# Designing a minibinder against a Chloroflexota SufE family protein

The target is a SufE family protein from Chloroflexota, possibly a single domain of it, and the binder is a 70-residue minibinder. All structures and outcomes here are computed rather than measured, and come from assessing the interface in predicted complexes.

Target sequence: MSDAQAPLPAPLQAIIDDFRDMSREEKLETLLEFSEQLPALPAPLRASAPLERVDECATPVDIAFELRDRQIFFHFDIPPESPTVRGFAEILRQGLNGLEPKEIVRLPNDIYYRMGLQSALSPQRLNGVHFMVVHLKLVAARGLAQLGQ

Starting binder: FDELMAKIATKFRTEEEIIEELSKNLSPELVRRIVDAYENSPQRGKFSPAEHFVVLAVDEARAAEAEAAQ

Computed backbone of the complex, before any changes:
Amino acid sequence: MSDAQAPLPAPLQAIIDDFRDMSREEKLETLLEFSEQLPALPAPLRASAPLERVDECATPVDIAFELRDRQIFFHFDIPPESPTVRGFAEILRQGLNGLEPKEIVRLPNDIYYRMGLQSALSPQRLNGVHFMVVHLKLVAARGLAQLGQ
Amino acid sequence: FDELMAKIATKFRTEEEIIEELSKNLSPELVRRIVDAYENSPQRGKFSPAEHFVVLAVDEARAAEAEAAQ
């Protein structure tokens, strides 16, 4: 087994495995279902936490995080007009929330490829979801710094 | 490796300090890759050096492992 195929966190891997088996149409429908689950960024967090903008994404994507007992919890602010990006963000939220920052930093940047989204989404959307992961890892590195004092 | 990343994230502020610590713990070839990635990163300046180097060190170590496994 190549280390290039290192396993993802189990909750995320389970979602990714489900996607790999889907047709293009099923993938898009599932992304829409996830997009409907994405909670709004909580108002107290918007007021008190710095937001990380994913500048490379054409859709406005802001990321915030909370740390509790060495666990990281992500929150996203993404407009409803962008359901595929919102759906991807909710998948990341469900798959990654509650993990330690070091587990997030270790993520591969090509999660969308492991889901088979390269055949379902436009190049613009693929670029956006790629950089969402890049920025999540940078946010997690900030969380690592806070945990290590 | 995880301990090194935690140390980089918390104890160092400058590029020079971080590169020195990486050089103490990693092969010269891997350090060169990490520094090159940092210098060429479009995210440079947006994040602190410590935040940035942690992510790049993990990414480059993963890439080097994948190349060795081929």

The site centers on the helical stretch of the target that runs from V134 to G148, with V105 to N109 and an acidic loop carrying E52, D55 and E56 nearby. The binder meets it with helix 1, helix 4 and the loop preceding helix 4. Each trial makes replacements in the best design so far and is compared with that design.

## The loop and the polar contacts of helix 4

Trial 1. With F47Q + E51M + D59N, the predicted complex seems far more loosely bound. In the starting design, the binder's F47 rests against target E52, L138 and R142. Its E51 lies against target A141 and forms a salt bridge with R142, while its D59 pairs with target K137 and hydrogen-bonds to N109. The variant has no reliable bound model. Losing an aromatic ring and both acidic groups could explain this, but no single replacement can be blamed, and the starting design stays.

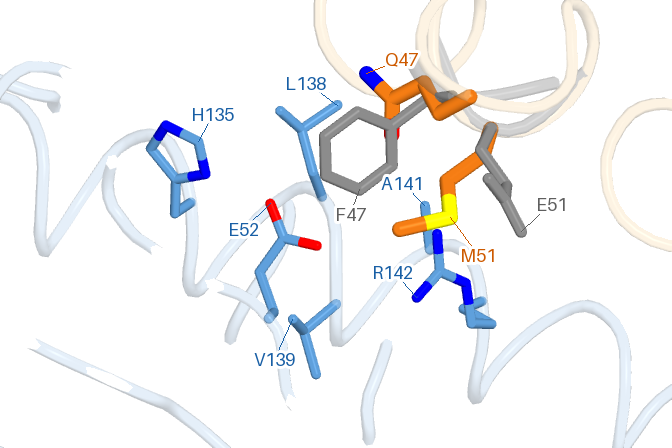
E51M and F47Q laid onto the earlier design's pose near target E52, L138, A141 and R142, with old side chains gray, new ones orange and target residues blue. Dashes in these pictures mark polar contacts in a single prediction; the discussion ignores those that don't recur across predictions.

Trial 2. If Q43R + D59T + E65F is engineered into the binder, the target is expected to find it a much looser partner. The binder's Q43 originally hydrogen-bonds to target E56 and leans on L138, whereas its E65 makes no lasting contact. Again the variant cannot be placed with confidence, and it is dropped. Both trials so far remove the charge that binder position 59 offers to target K137, a possible shared cause that neither isolates.

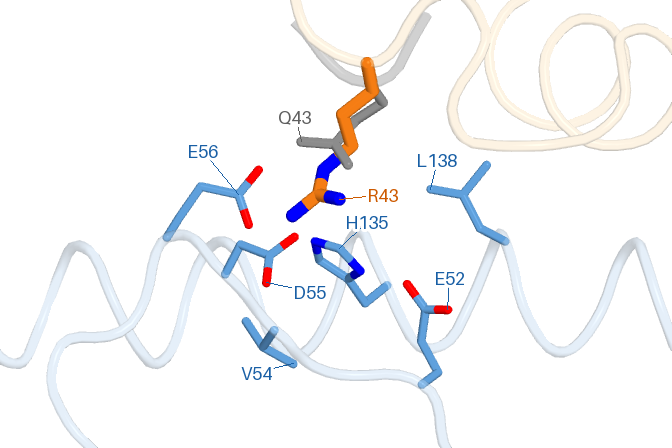
Q43R laid onto the earlier design's pose, with target E52, D55, E56, H135 and L138.

## Around target V105 and L144

Trial 3. Under F1M + V58Y, predicted affinity for the target goes up sharply. The binder's Y58 lies against target V105 and R106, as valine did, but a ring offers more surface to the valine and the long arginine side chain. Binder position 1 goes from grazing R106 to no stable contact. Elsewhere, the binder's V54 settles against target V105, and its R62 gains a hydrogen bond to the backbone of target L107 while drawing close to the like-charged K137. Tyrosine is the more plausible source of the gain, although it is not tested alone. Both replacements are carried forward.

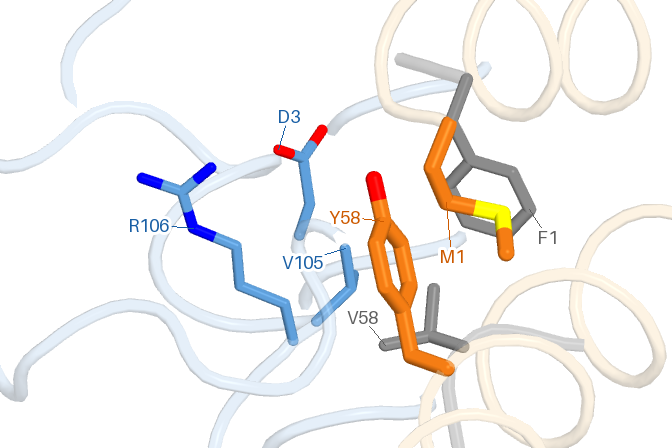
V58Y and F1M, with target D3, V105 and R106.

Trial 4. After A6E, the binder is predicted to bind more tightly. Alanine has no consistent contact here, while the longer glutamate just reaches target L144, and the binder's K46 gains a backbone hydrogen bond to target R142. These small changes explain little, though an acid may suit a position near target R70. A6E is kept.

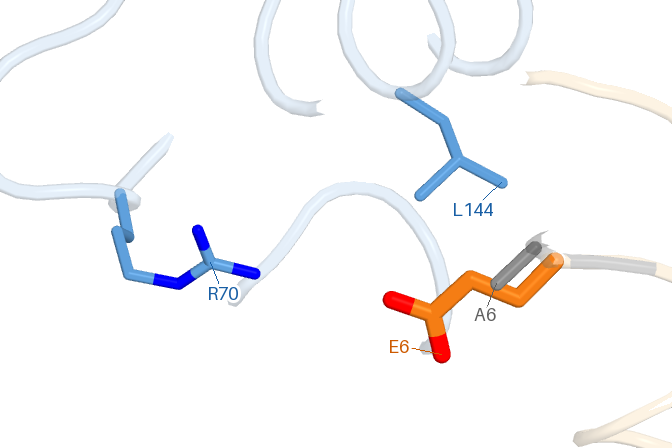
A6E, with target R70 and L144.

## Helix 4 and the loop against target L138 and R142

Trial 5. If we introduce E51K, what we see in the prediction is much looser binding. The binder's glutamate sits against target A141 and R142 and forms a salt bridge with the arginine. With lysine, no dependable pose emerges. Because this replacement comes alone, the loss belongs to position 51, probably because a positive charge now faces another. Glutamate stays.

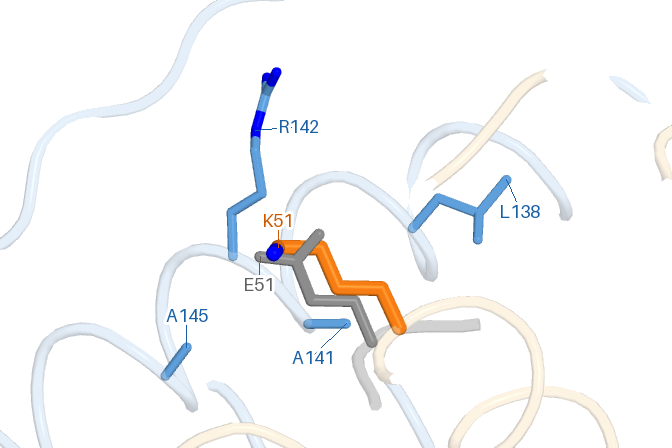
E51K, with target L138, A141, R142 and A145.

Trial 6. If H52V goes ahead, the best design so far is predicted to be outperformed as a binder. The histidine presses against target L138, which the smaller valine only brushes. Hydrogen bonds from binder Q43 to target H135 and from binder K46 to target R142 also disappear. The contacts do not account for the improvement, but H52V is carried forward.

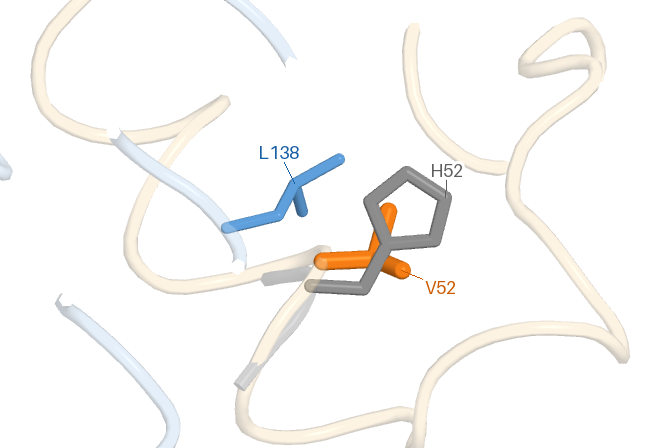
H52V, with target L138.

Trial 7. With A61V, the modelled complex seems about as tightly bound as before. Neither side chain holds a contact with the target, so the added bulk apparently has nothing to engage. The binder's E65 comes near the like-charged target D3 without evident cost. Alanine is retained.

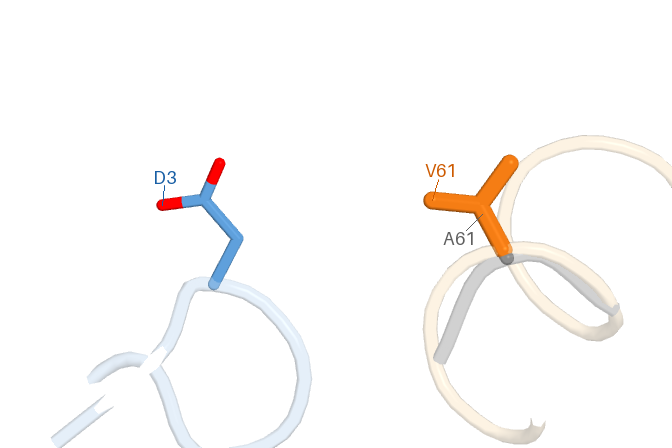
A61V, with target D3.

Trial 8. If F12L + R13K + Q43F is built into the binder, the target is predicted to find it a tighter partner. Binder positions 12 and 13 stay clear of the target before and after. At position 43, glutamine's hydrogen bond to target E56 gives way to a ring that spreads across target V134, H135 and L138. The binder's K46 loses its hydrogen bond to the backbone of target R53. Covering this largely nonpolar patch seems worth more than those polar contacts, though the other replacements may contribute indirectly. All three are kept.

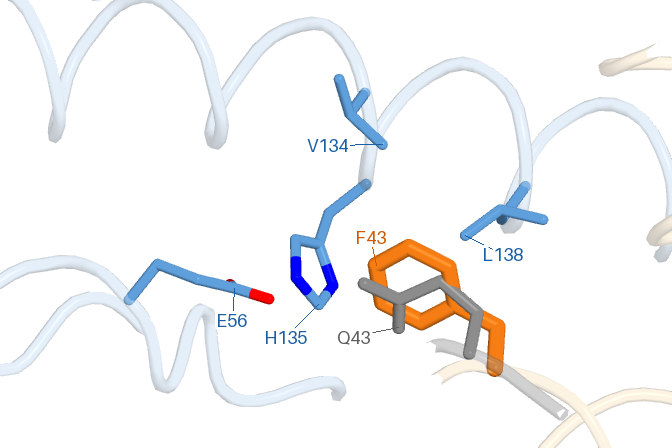
Q43F, with target E56, V134, H135 and L138.

## Between target V105 and A141

Trial 9. Under A9L + L30I + V54D, computed affinity goes down steeply. Leucine at binder position 9 extends the contact from target L144 to A141 and A145, and position 30 remains off the interface. The binder's V54 lightly touches target V105, and aspartate skims both V105 and A141. A charge without a partner in these nonpolar surroundings may be costly, or the leucine may crowd the target helix. The trial cannot separate these explanations, and the set is discarded.

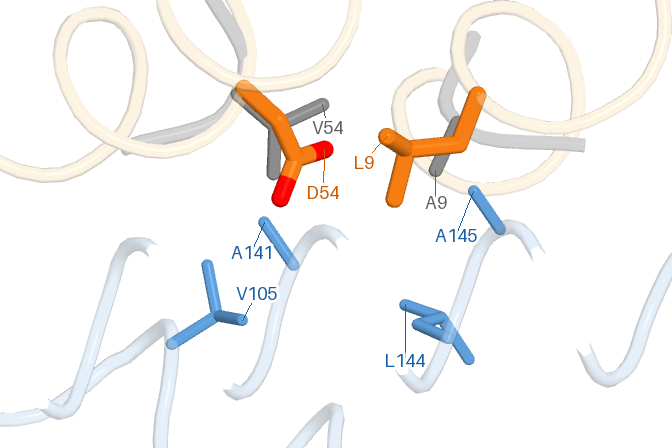
A9L and V54D, with target V105, A141, L144 and A145.

Trial 10. After V54F + A61G, the binder is expected to bind far more loosely. Phenylalanine at position 54 makes broader contact than valine, reaching target V105, A141 and L144, while glycine gives up the faint touch of binder A61 on target A4. More contact is no guarantee of a better fit. The ring may be too large for the space, or glycine may destabilize helix 4. Neither is adopted.

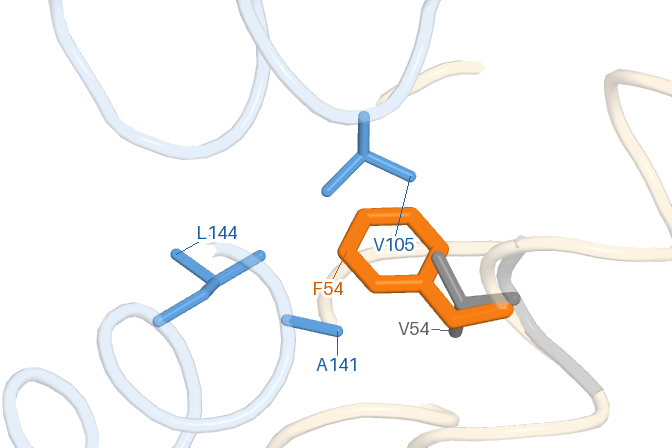
V54F, with target V105, A141 and L144.

## The end of helix 4

Trial 11. If we introduce R62Y + E65Q, what we can expect is roughly steady binding. The binder's R62 hydrogen-bonds to the backbone of target R106 and L107 and rests on P108, but sits near the positive K137. Tyrosine keeps the R106 bond and P108 contact, lies against target Q5 and R106, and sheds both the L107 bond and the charge conflict. Binder position 65 only skims the target's N-terminus either way, and binder T10 gains contact with target L144. Gains and losses appear to cancel, so the design is left unchanged.

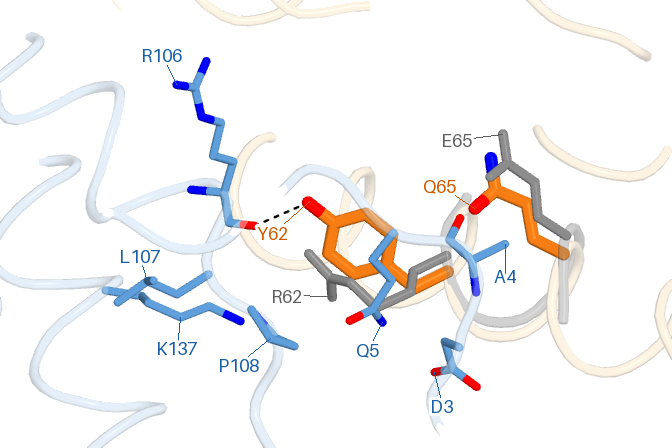
R62Y and E65Q, with target A4, Q5, R106, L107, P108 and K137.

## Facing target R106 and R142

Trial 12. If E51L + V54A goes ahead, the best design so far is predicted to be by far the better binder. Leucine still lies against target A141 and R142 but cannot form glutamate's salt bridge. Alanine, like valine, only grazes target V105, and the binder's R62 loses its bond to the target L107 backbone. The result fits a need for negative charge at binder position 51, although shrinking position 54 may add to the loss. Both are set aside.

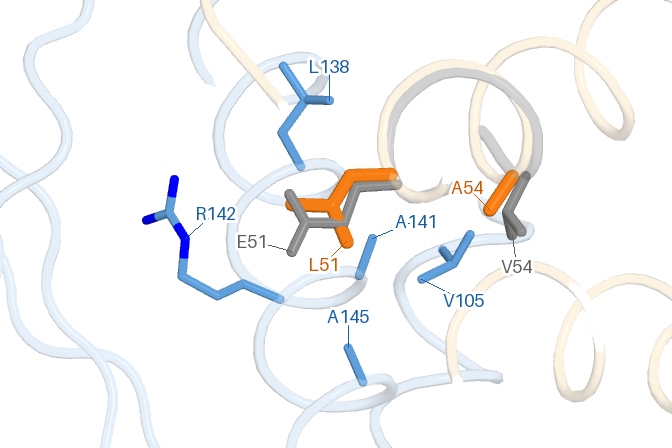
E51L and V54A, with target V105, L138, A141 and R142.

Trial 13. With D2Y + E51K + E65S, the complex seems much more loosely bound in the prediction. The replacements remove the acids that pair binder D2 with target R106 and binder E51 with target R142, and shorten a side chain that hardly reaches the target's N-terminus. No trustworthy pose results, and the variant is dropped. E51K does the same alone, so little can be learned about the other two.

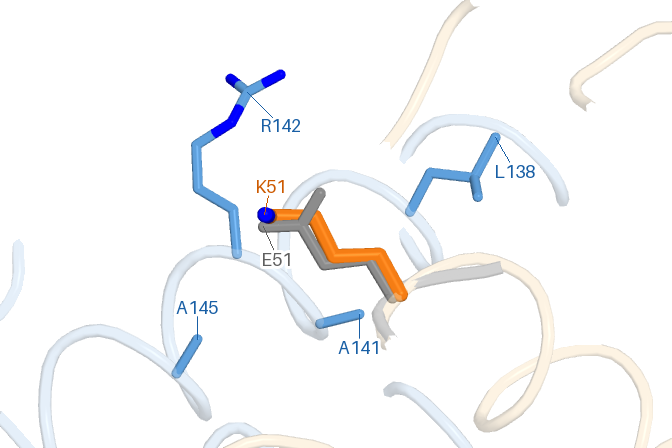
E51K, shown with target L138, A141, R142 and A145.

## The acidic loop and the aromatic contacts

Trial 14. If L26F + K46R is engineered into the binder, the target is expected to find it an essentially unchanged partner. Binder position 26 does not engage the target. Arginine at position 46 reproduces lysine's salt bridges with target E52 and D55 and its backbone hydrogen bond to R142, while binder D2 adds packing against target R106. Either positive side chain appears to serve the acidic loop. The pair is not carried forward.

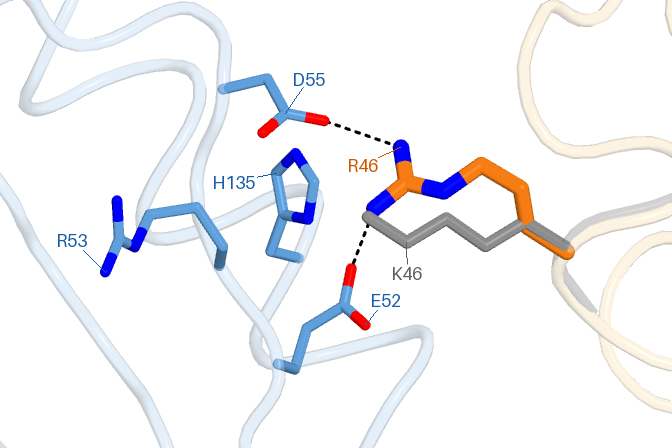
K46R, with target E52, R53, D55 and H135.

Trial 15. Under T10A + K13R + Y58W, predicted affinity holds about steady. Alanine at binder position 10 meets target G148 as threonine does, and position 13 stays out of contact. Tryptophan covers the same target V105 and R106 as tyrosine. The binder's A9 and V54 gain packing against target A145 and V105, respectively, with no net benefit. Position 58 seems to accept either ring, and the best design so far stands.

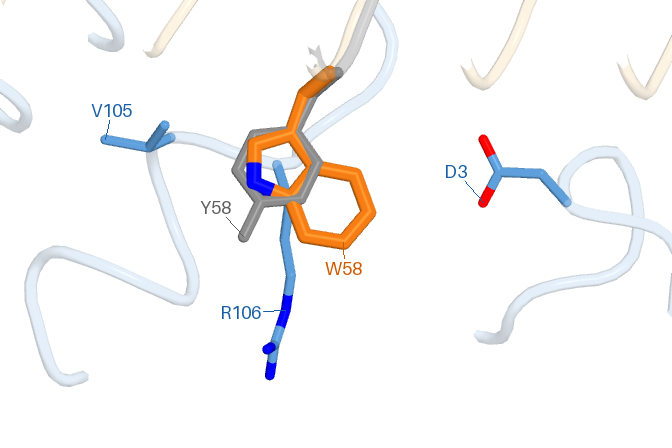
Y58W, with target D3, V105 and R106.

Trial 16. After F43L, the binder is predicted to bind more loosely. Leucine keeps the contact with target L138 but loses V134 and H135, and the return of the hydrogen bond from binder K46 to the target R53 backbone does not compensate. This lone replacement suggests that the patch needs the reach of the ring as well as a nonpolar side chain. Phenylalanine stays.

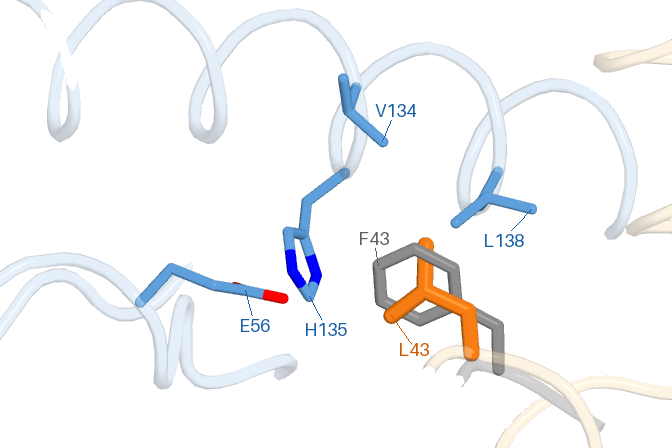
F43L, with target E56, V134, H135 and L138.

## The resulting design

The best design overall comes from trial 8 and carries F1M + A6E + F12L + R13K + Q43F + H52V + V58Y. It is predicted to bind far more tightly than the starting design, through a confidently modelled interface in which binder E6 forms a salt bridge with target R70.

Final binder: MDELMEKIATKLKTEEEIIEELSKNLSPELVRRIVDAYENSPFRGKFSPAEVFVVLAYDEARAAEAEAAQ

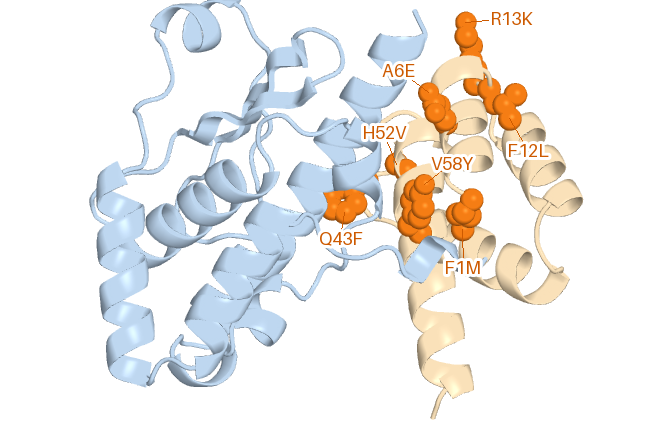
The whole final complex, with the target pale blue, the binder pale orange and side chains that differ from the start as orange spheres.

## What this target wants from a binder

The predictions favor aromatic side chains on two patches: phenylalanine at binder position 43 over target V134, H135 and L138, and tyrosine or tryptophan at position 58 over target V105 and R106. Binder F47 and V55 complete the packing around target L138, though neither is tested alone. Valine is preferred to histidine at binder position 52, for unclear reasons.

They also favor complementary charges, most clearly glutamate at binder position 51 opposite target R142. Binder D2, E6 and D59 pair with target R106, R70 and K137, respectively, although the value of each bridge is less certain. Position 46 takes lysine or arginine against target E52 and D55, and position 62 takes arginine or tyrosine against the target R106 backbone.

The main thing to avoid is a positive charge at binder position 51. The predictions also counsel against neutralizing positions 51 or 59 and against moving away from valine at position 54, though these changes appear only alongside others. At position 43, leucine is predicted to be a weaker substitute for the ring.